# Nanobody mutations at a helical surface of a LAGLIDADG homing endonuclease

The surface covered by the nanobody consisted of helices and adjoining loops, where a small hydrophobic patch lay among acidic side chains and exposed backbone groups. It belonged to a LAGLIDADG homing endonuclease from Rotaria sp. Silwood2, of which the sequence below may be one domain. All structures and outcomes described here were computed, not measured.

Target sequence: MQQKLNSIQKFDRHSNPKIWLKHIIEKFDLLQLSSPERNELISEILTGDALIWYIEQQDDMPTFITFMKNFLQYFDIPSLKTDSSKKFNSRTILLKESEDTITNCLRNQLLIMNLEKLQKYSGK

Starting nanobody (VHH): QVQLVESGGGLVQPRGSLRLSCAASGFTFGDYYMSWYRQAPGKEREMVSTILKGSNRTNYSDSVKGRFTISRDNAKNTVYLHMNSLKPEDTAVYYCNAKRRGSNPWGQGTQVTVSS

Modelled complex:
Amino acid sequence: MQQKLNSIQKFDRHSNPKIWLKHIIEKFDLLQLSSPERNELISEILTGDALIWYIEQQDDMPTFITFMKNFLQYFDIPSLKTDSSKKFNSRTILLKESEDTITNCLRNQLLIMNLEKLQKYSGK
Amino acid sequence: QVQLVESGGGLVQPRGSLRLSCAASGFTFGDYYMSWYRQAPGKEREMVSTILKGSNRTNYSDSVKGRFTISRDNAKNTVYLHMNSLKPEDTAVYYCNAKRRGSNPWGQGTQVTVSS
């Protein structure tokens, strides 16, 4: 598991948080990780101030879903709102794909969580 | 119950070295992130270094990077902070912290004083 994660660029504020999170979701999907497994690996994909933030705030993020929401809320700062480089259409497309990937992941994780609750109640 | 006991603090000259120890008991040591924090007079407590559970990957604040080294010995349930090239700015009470979801015990602290 650790060797498969070594190819992931750890997040420390130097990359766009949505684009980075898309890459993480795609990697975790490829590895077929369950929601609990994804949650256990969060500290291994962060470094620097982002890692400190996670360790100190982890009680507010008991699941991968809550991590993704809190991560974007904290790090996705619209600091380049008046970007004069509007001619870079590939970045706009990548951001849109990243938002779609994140939205689909959130939807799927919520569905899995609801199915697990139903299985628990079906037990005798 | 979880207990953390720091030791190894003291008075040291600038550019000197100290090793802090934090002995832990009452829990499964490997389930916790282990950290050193410090608090200087009149300042807020700040994280100095952390060692992750599982992988034992380490993280350092910029102010100590390259000078301090955190390590853990799971057989002894002990975490260490090796402090080299000490500066007057490193003068503080140093606290050991263990963290997991739902559990955040702290040690009592050990004083480190760097003065000429």

Residues are numbered sequentially along each chain, not by an antibody scheme. Initially, binder Tyr33, Met47, Thr50 and Leu52 covered the patch formed by target Leu51, Ile52 and Ile55. Binder Lys53, Arg57 and Lys99 formed salt bridges with target Glu40, Glu44 and Asp59, respectively. Each step mutated the incumbent, the best binder design so far, and was judged against it.

## 1. S55A and K99Q

S55A with K99Q gave a large predicted loss. Binder Ser55 in CDR2 had hydrogen-bonded to target Glu44, while Lys99 in CDR3 had paired with target Asp59. The variant could not be placed reliably, plausibly because it lacked the hydroxyl, the charge or both.

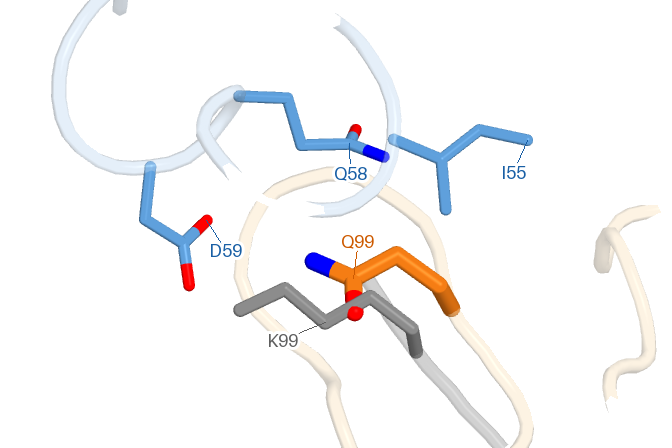
K99Q near target Ile55, Gln58 and Asp59, with the old side chain gray, the new one orange and target residues blue. The close-ups each come from a single predicted structure, whose polar contacts are dashed; a bond that most other predictions lack is treated as absent in the text.

## 2. L52Y and R100K

With L52Y and R100K, predicted binding was far weaker. Binder Leu52 had rested against target Ser43 and Leu51, whereas binder Arg100 had only grazed the surface. Tyrosine may have been too bulky, although no dependable model of the complex emerged.

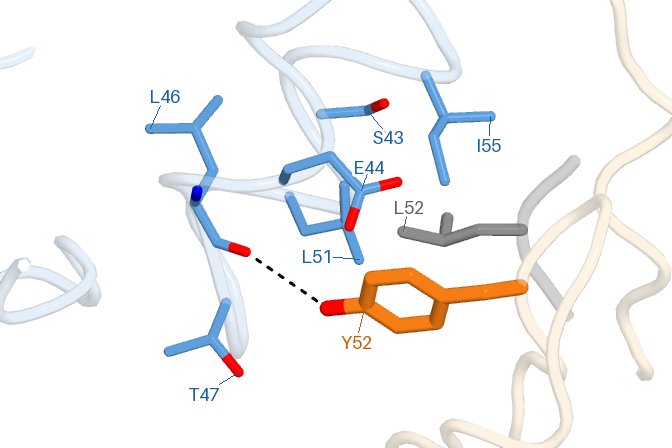
L52Y beside target Ser43, Glu44 and Leu51.

## 3. Y33R and R57T

Y33R and R57T made a much poorer predicted binder, with no settled orientation. Binder Tyr33 in CDR1 had contacted target Ser43, Ile55 and Gln58. Binder Arg57 in CDR2 had supplemented its salt bridge with hydrogen bonds to the backbone of target Ser43 and Leu46, a network that short, neutral threonine was unlikely to reproduce.

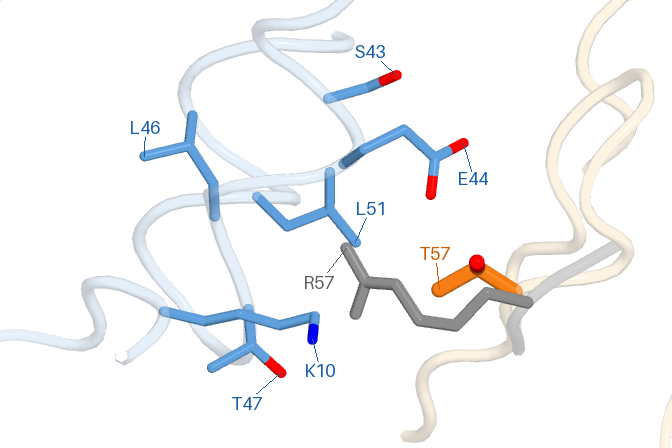
R57T laid onto the incumbent's pose, near target Ser43, Glu44 and Leu46.

## 4. T50V and R101N

T50V with R101N left predicted binding about level and was not retained. Framework Val50 lay against target Ile55, as threonine had. Binder Asn101 gave up arginine's hydrogen bonds to target Tyr54 and the backbone of Gln58 and Met61, while binder Tyr33 gained one to target Gln58. The lost bonds were apparently either dispensable or offset.

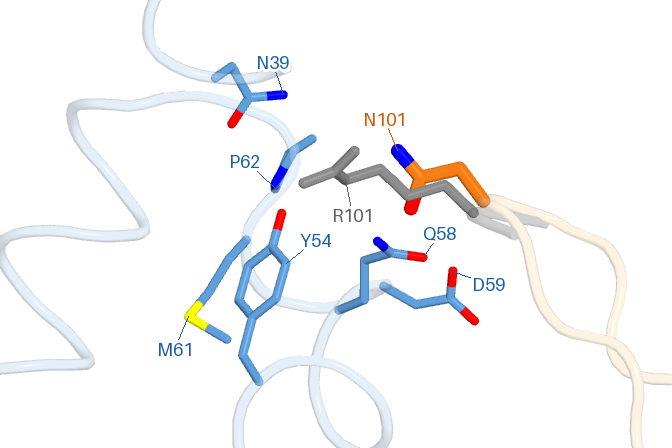
R101N near target Tyr54, Gln58 and Met61.

## 5. S55P and R57N

A large predicted loss followed S55P and R57N. Both original side chains had engaged target Glu44, and the variant's placement was uncertain. Proline lacks a hydroxyl and restricts the backbone, while asparagine cannot form a salt bridge, so either could have loosened CDR2's hold.

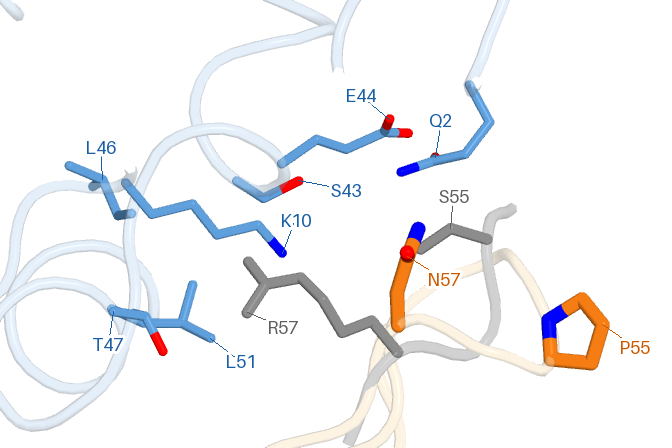
S55P and R57N near target Ser43, Glu44 and Leu46.

## 6. R57Y and R101K

The R57Y and R101K variant was expected to be a far weaker binder. Both arginines had hydrogen-bonded to target backbone, and no trustworthy contacts could be assigned to their replacements. Because step 4 had tolerated removing binder Arg101, R57Y was the likelier cause.

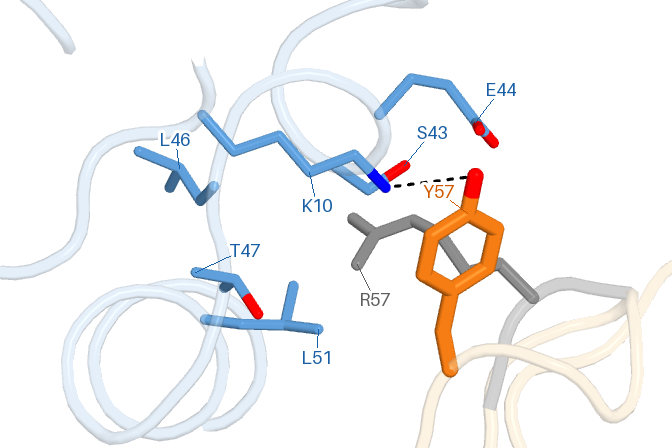
R57Y beside target Lys10, Glu44 and Leu46.

## 7. S55N and R57W

Predicted binding was much weaker with S55N and R57W, and the complex was poorly defined. Both residues that had bonded to target Glu44 were again replaced. Tryptophan is large but uncharged, suggesting that bulk could not stand in for arginine's chemistry, although S55N may have contributed.

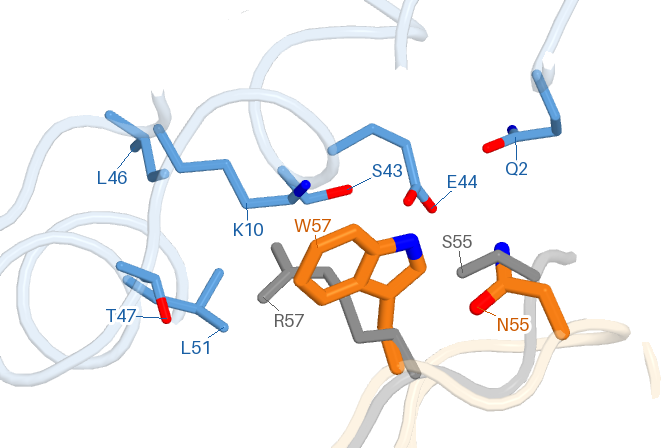
S55N and R57W laid onto the incumbent's pose, near target Lys10 and Glu44.

## 8. R57P and K99L

R57P plus K99L produced a far poorer predicted binder that found no convincing position on the target. The salt bridges to target Glu44 and Asp59 were no longer possible, which probably weakened the hold on both sides of the hydrophobic patch.

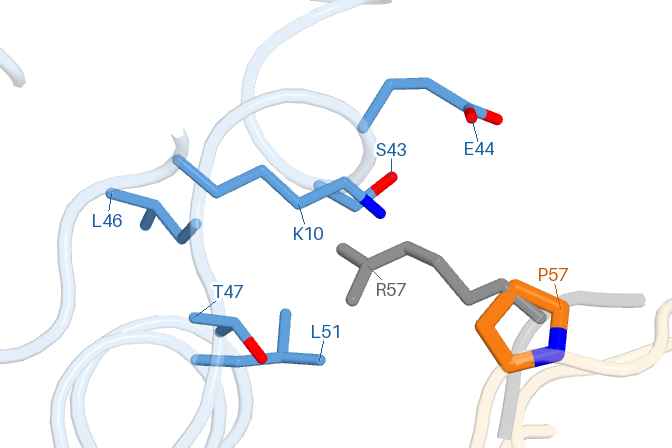
R57P near target Ser43, Glu44 and Leu46.

## 9. L52E and N59F

L52E with N59F was a predicted loss. Binder Glu52 still touched target Leu51 but brought a negative charge near target Glu44, which lost its hydrogen bond to binder Ser55. Binder Phe59 lay against target Thr47, Gly48 and Leu51, without asparagine's bond to the Gly48 backbone. Repulsion and lost bonds may have outweighed the added packing.

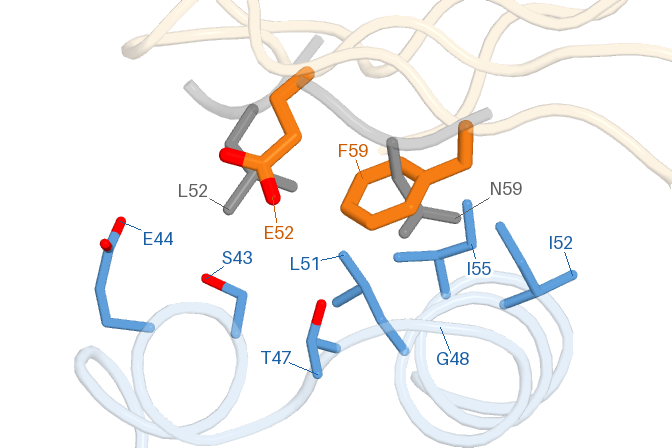
L52E and N59F near target Glu44, Thr47, Gly48 and Leu51.

## 10. L52T and G102R

L52T and G102R made predicted binding far weaker, leaving no reliable arrangement to inspect. Threonine offered less nonpolar surface than leucine had presented to target Leu51. Binder Gly102 had bonded through its backbone to target Asp59, and arginine might have disturbed that geometry despite its complementary charge.

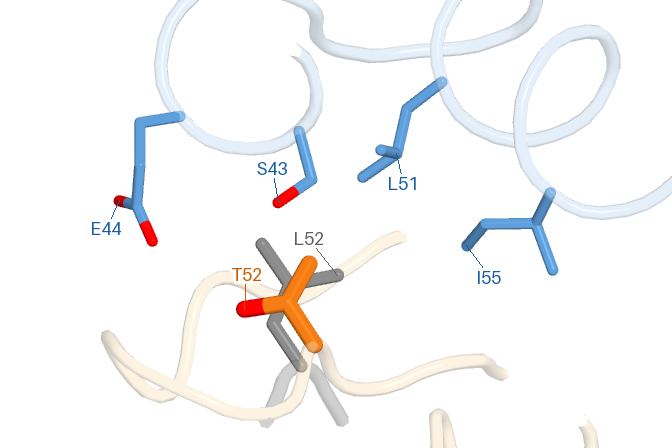
L52T beside target Ser43, Leu51 and Ile55.

## 11. N56P and N104S

The N56P and N104S variant was a poorer predicted binder. Neither position contacted the target steadily, before or after. However, binder Leu52 lost contact with target Ser43, and binder Ser55 lost its bond to target Glu44, suggesting that proline had reshaped CDR2.

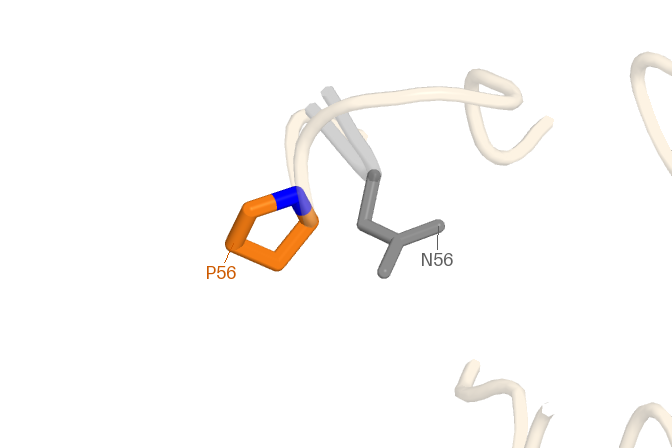
N56P, with no target residue close enough to be drawn.

## 12. L52I and S55T

L52I and S55T made little difference to predicted binding and were not kept. Binder Ile52 held on to target Leu51 but not Ser43, while binder Thr55 merely brushed target Glu44 instead of hydrogen-bonding to it. Preserving an aliphatic contact may have mattered more than that bond.

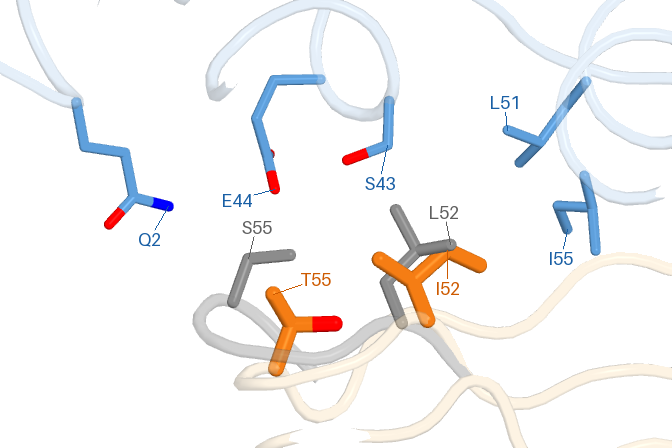
L52I and S55T near target Ser43, Glu44 and Leu51.

## 13. Y33N and R57I

Y33N with R57I brought a large predicted loss, and the binding mode was unresolved. The aromatic ring against target Ile55 and Gln58 was gone, and isoleucine could supply none of arginine's polar bonds to target Ser43, Glu44 and Leu46. Earlier steps pointed toward R57I without isolating it.

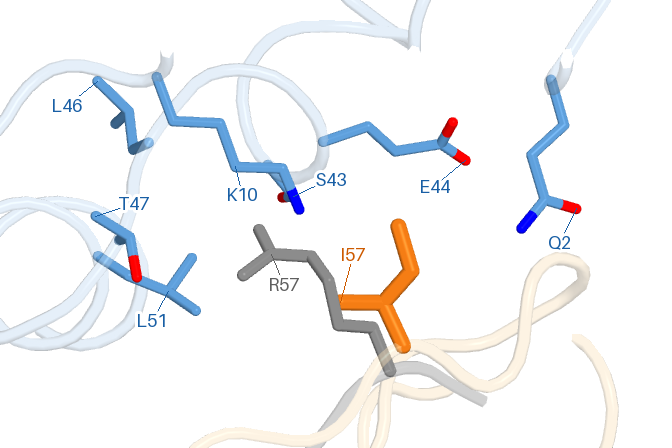
R57I near target Ser43, Glu44 and Leu46.

## 14. R57K and N59R

R57K and N59R were expected to give a much weaker binder, for which no credible complex was obtained. Lysine kept the charge but lacked the guanidinium group that can bond to several acceptors at once. Alternatively, binder Arg59 may have fitted badly where asparagine had met target Gly48 and Leu51.

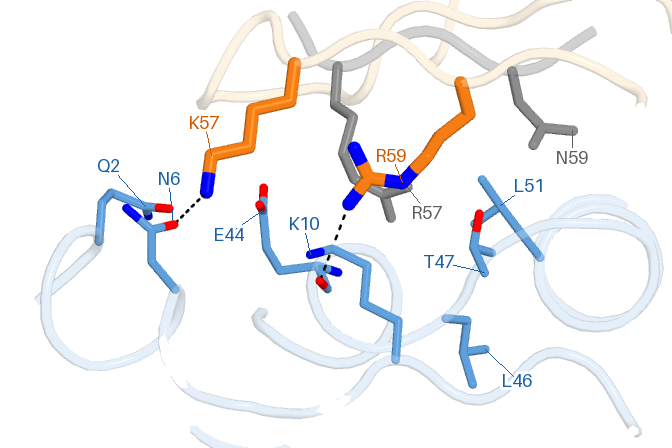
R57K and N59R near target Lys10, Glu44, Thr47 and Leu51.

## 15. T50V and N56G

T50V with N56G gave a predicted gain, and this variant replaced the starting design as the incumbent. Binder Val50 kept the contact with target Ile55, and position 56 still had no steady partner, so the contacts did not explain the gain. Valine may better suit a nonpolar neighbor, and glycine may ease the CDR2 turn.

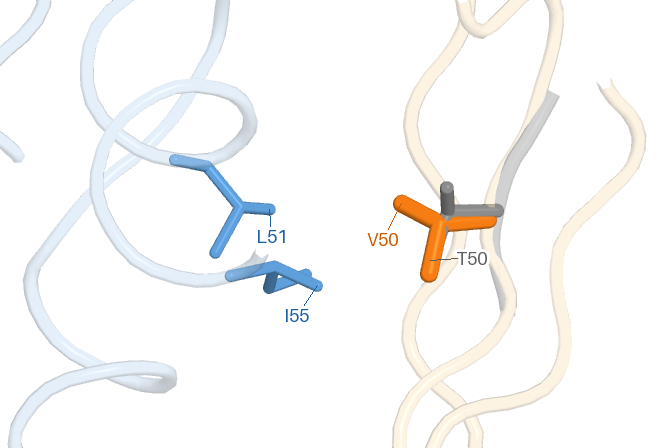
T50V beside target Leu51 and Ile55.

## 16. V50A and L52N

With V50A and L52N, predicted binding became far weaker. Binder Ala50 scarcely reached target Ile55, and binder Asn52 exchanged packing against target Ser43 and Leu51 for hydrogen bonds to Ser43 and Glu44. The new bonds apparently did not compensate for uncovering the hydrophobic patch.

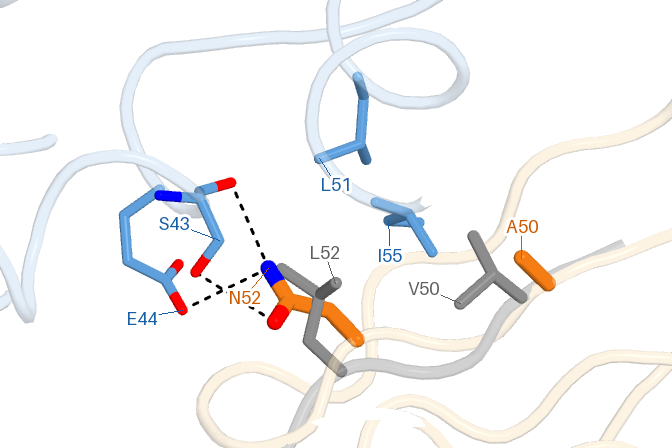
V50A and L52N near target Ser43, Glu44, Leu51 and Ile55.

## 17. Y33N and G102Y

Y33N and G102Y yielded a better predicted binder, which became the incumbent. Binder Asn33 retained only a faint contact with target Ile55, giving up tyrosine's contacts with Ser43 and Gln58. Binder Tyr102 preserved the backbone bond to target Asp59 and also packed against that residue. This packing may have driven the gain, but neither mutation was tested alone.

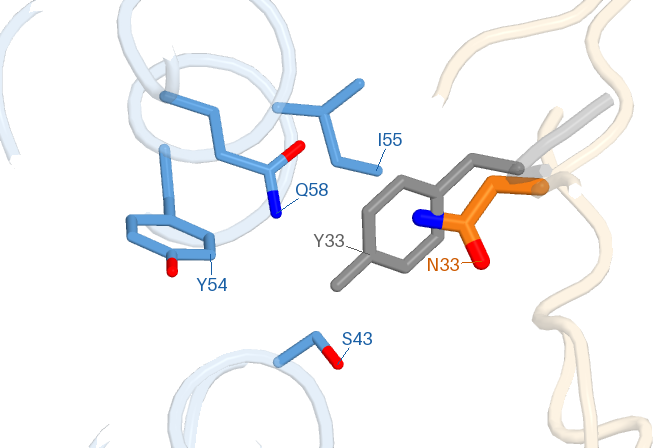
Y33N near target Ser43, Ile55 and Gln58.

## 18. V50M and R101Q

V50M with R101Q left predicted binding essentially unchanged, and the incumbent stood. Binder Met50 reached target Leu51 as well as Ile55. Binder Gln101 kept the bond to the target Gln58 backbone and touched Pro62, but lost those to Tyr54 and Met61. These changes may have been minor or may have cancelled.

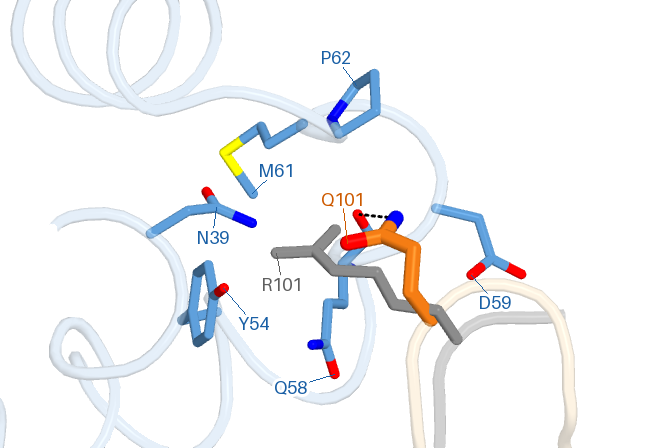
R101Q near target Tyr54, Gln58, Met61 and Pro62.

## The resulting design and what the predictions favor

The best design carried Y33N, T50V, N56G and G102Y. It was a far better predicted binder than the starting nanobody, with an interface modelled at moderate confidence.

Final nanobody: QVQLVESGGGLVQPRGSLRLSCAASGFTFGDYNMSWYRQAPGKEREMVSVILKGSGRTNYSDSVKGRFTISRDNAKNTVYLHMNSLKPEDTAVYYCNAKRRYSNPWGQGTQVTVSS

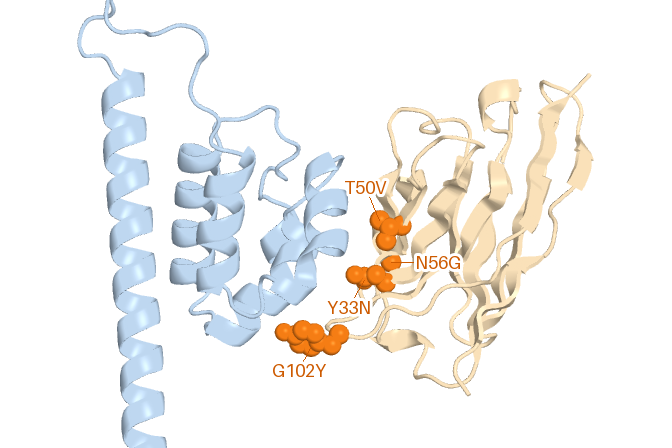
The final complex, with the target pale blue, the binder pale orange and side chains differing from the start as orange spheres.

Because mutations came in pairs, preferences at single positions remain inferences. The predictions favored aliphatic cover near target Leu51 and Ile55: valine or methionine at binder position 50, and leucine or isoleucine at 52. Beside that patch they favored binder Arg57, which engaged target Glu44 and nearby backbone; every variant lacking it suffered a large predicted loss. Binder Asn59 against the target Gly48 loop and binder Lys99 opposite target Asp59 also appeared worth keeping. Binder Tyr37, Met47 and Lys53 contributed contacts but were never varied.

Elsewhere in the binder, Gly56 was favored together with Val50, and Tyr102 together with Asn33, while position 101 tolerated neutral amides. The predictions argued against replacing Arg57, even with lysine, against polar, acidic or aromatic residues at 52, against alanine at 50, and against proline at positions 55 to 57.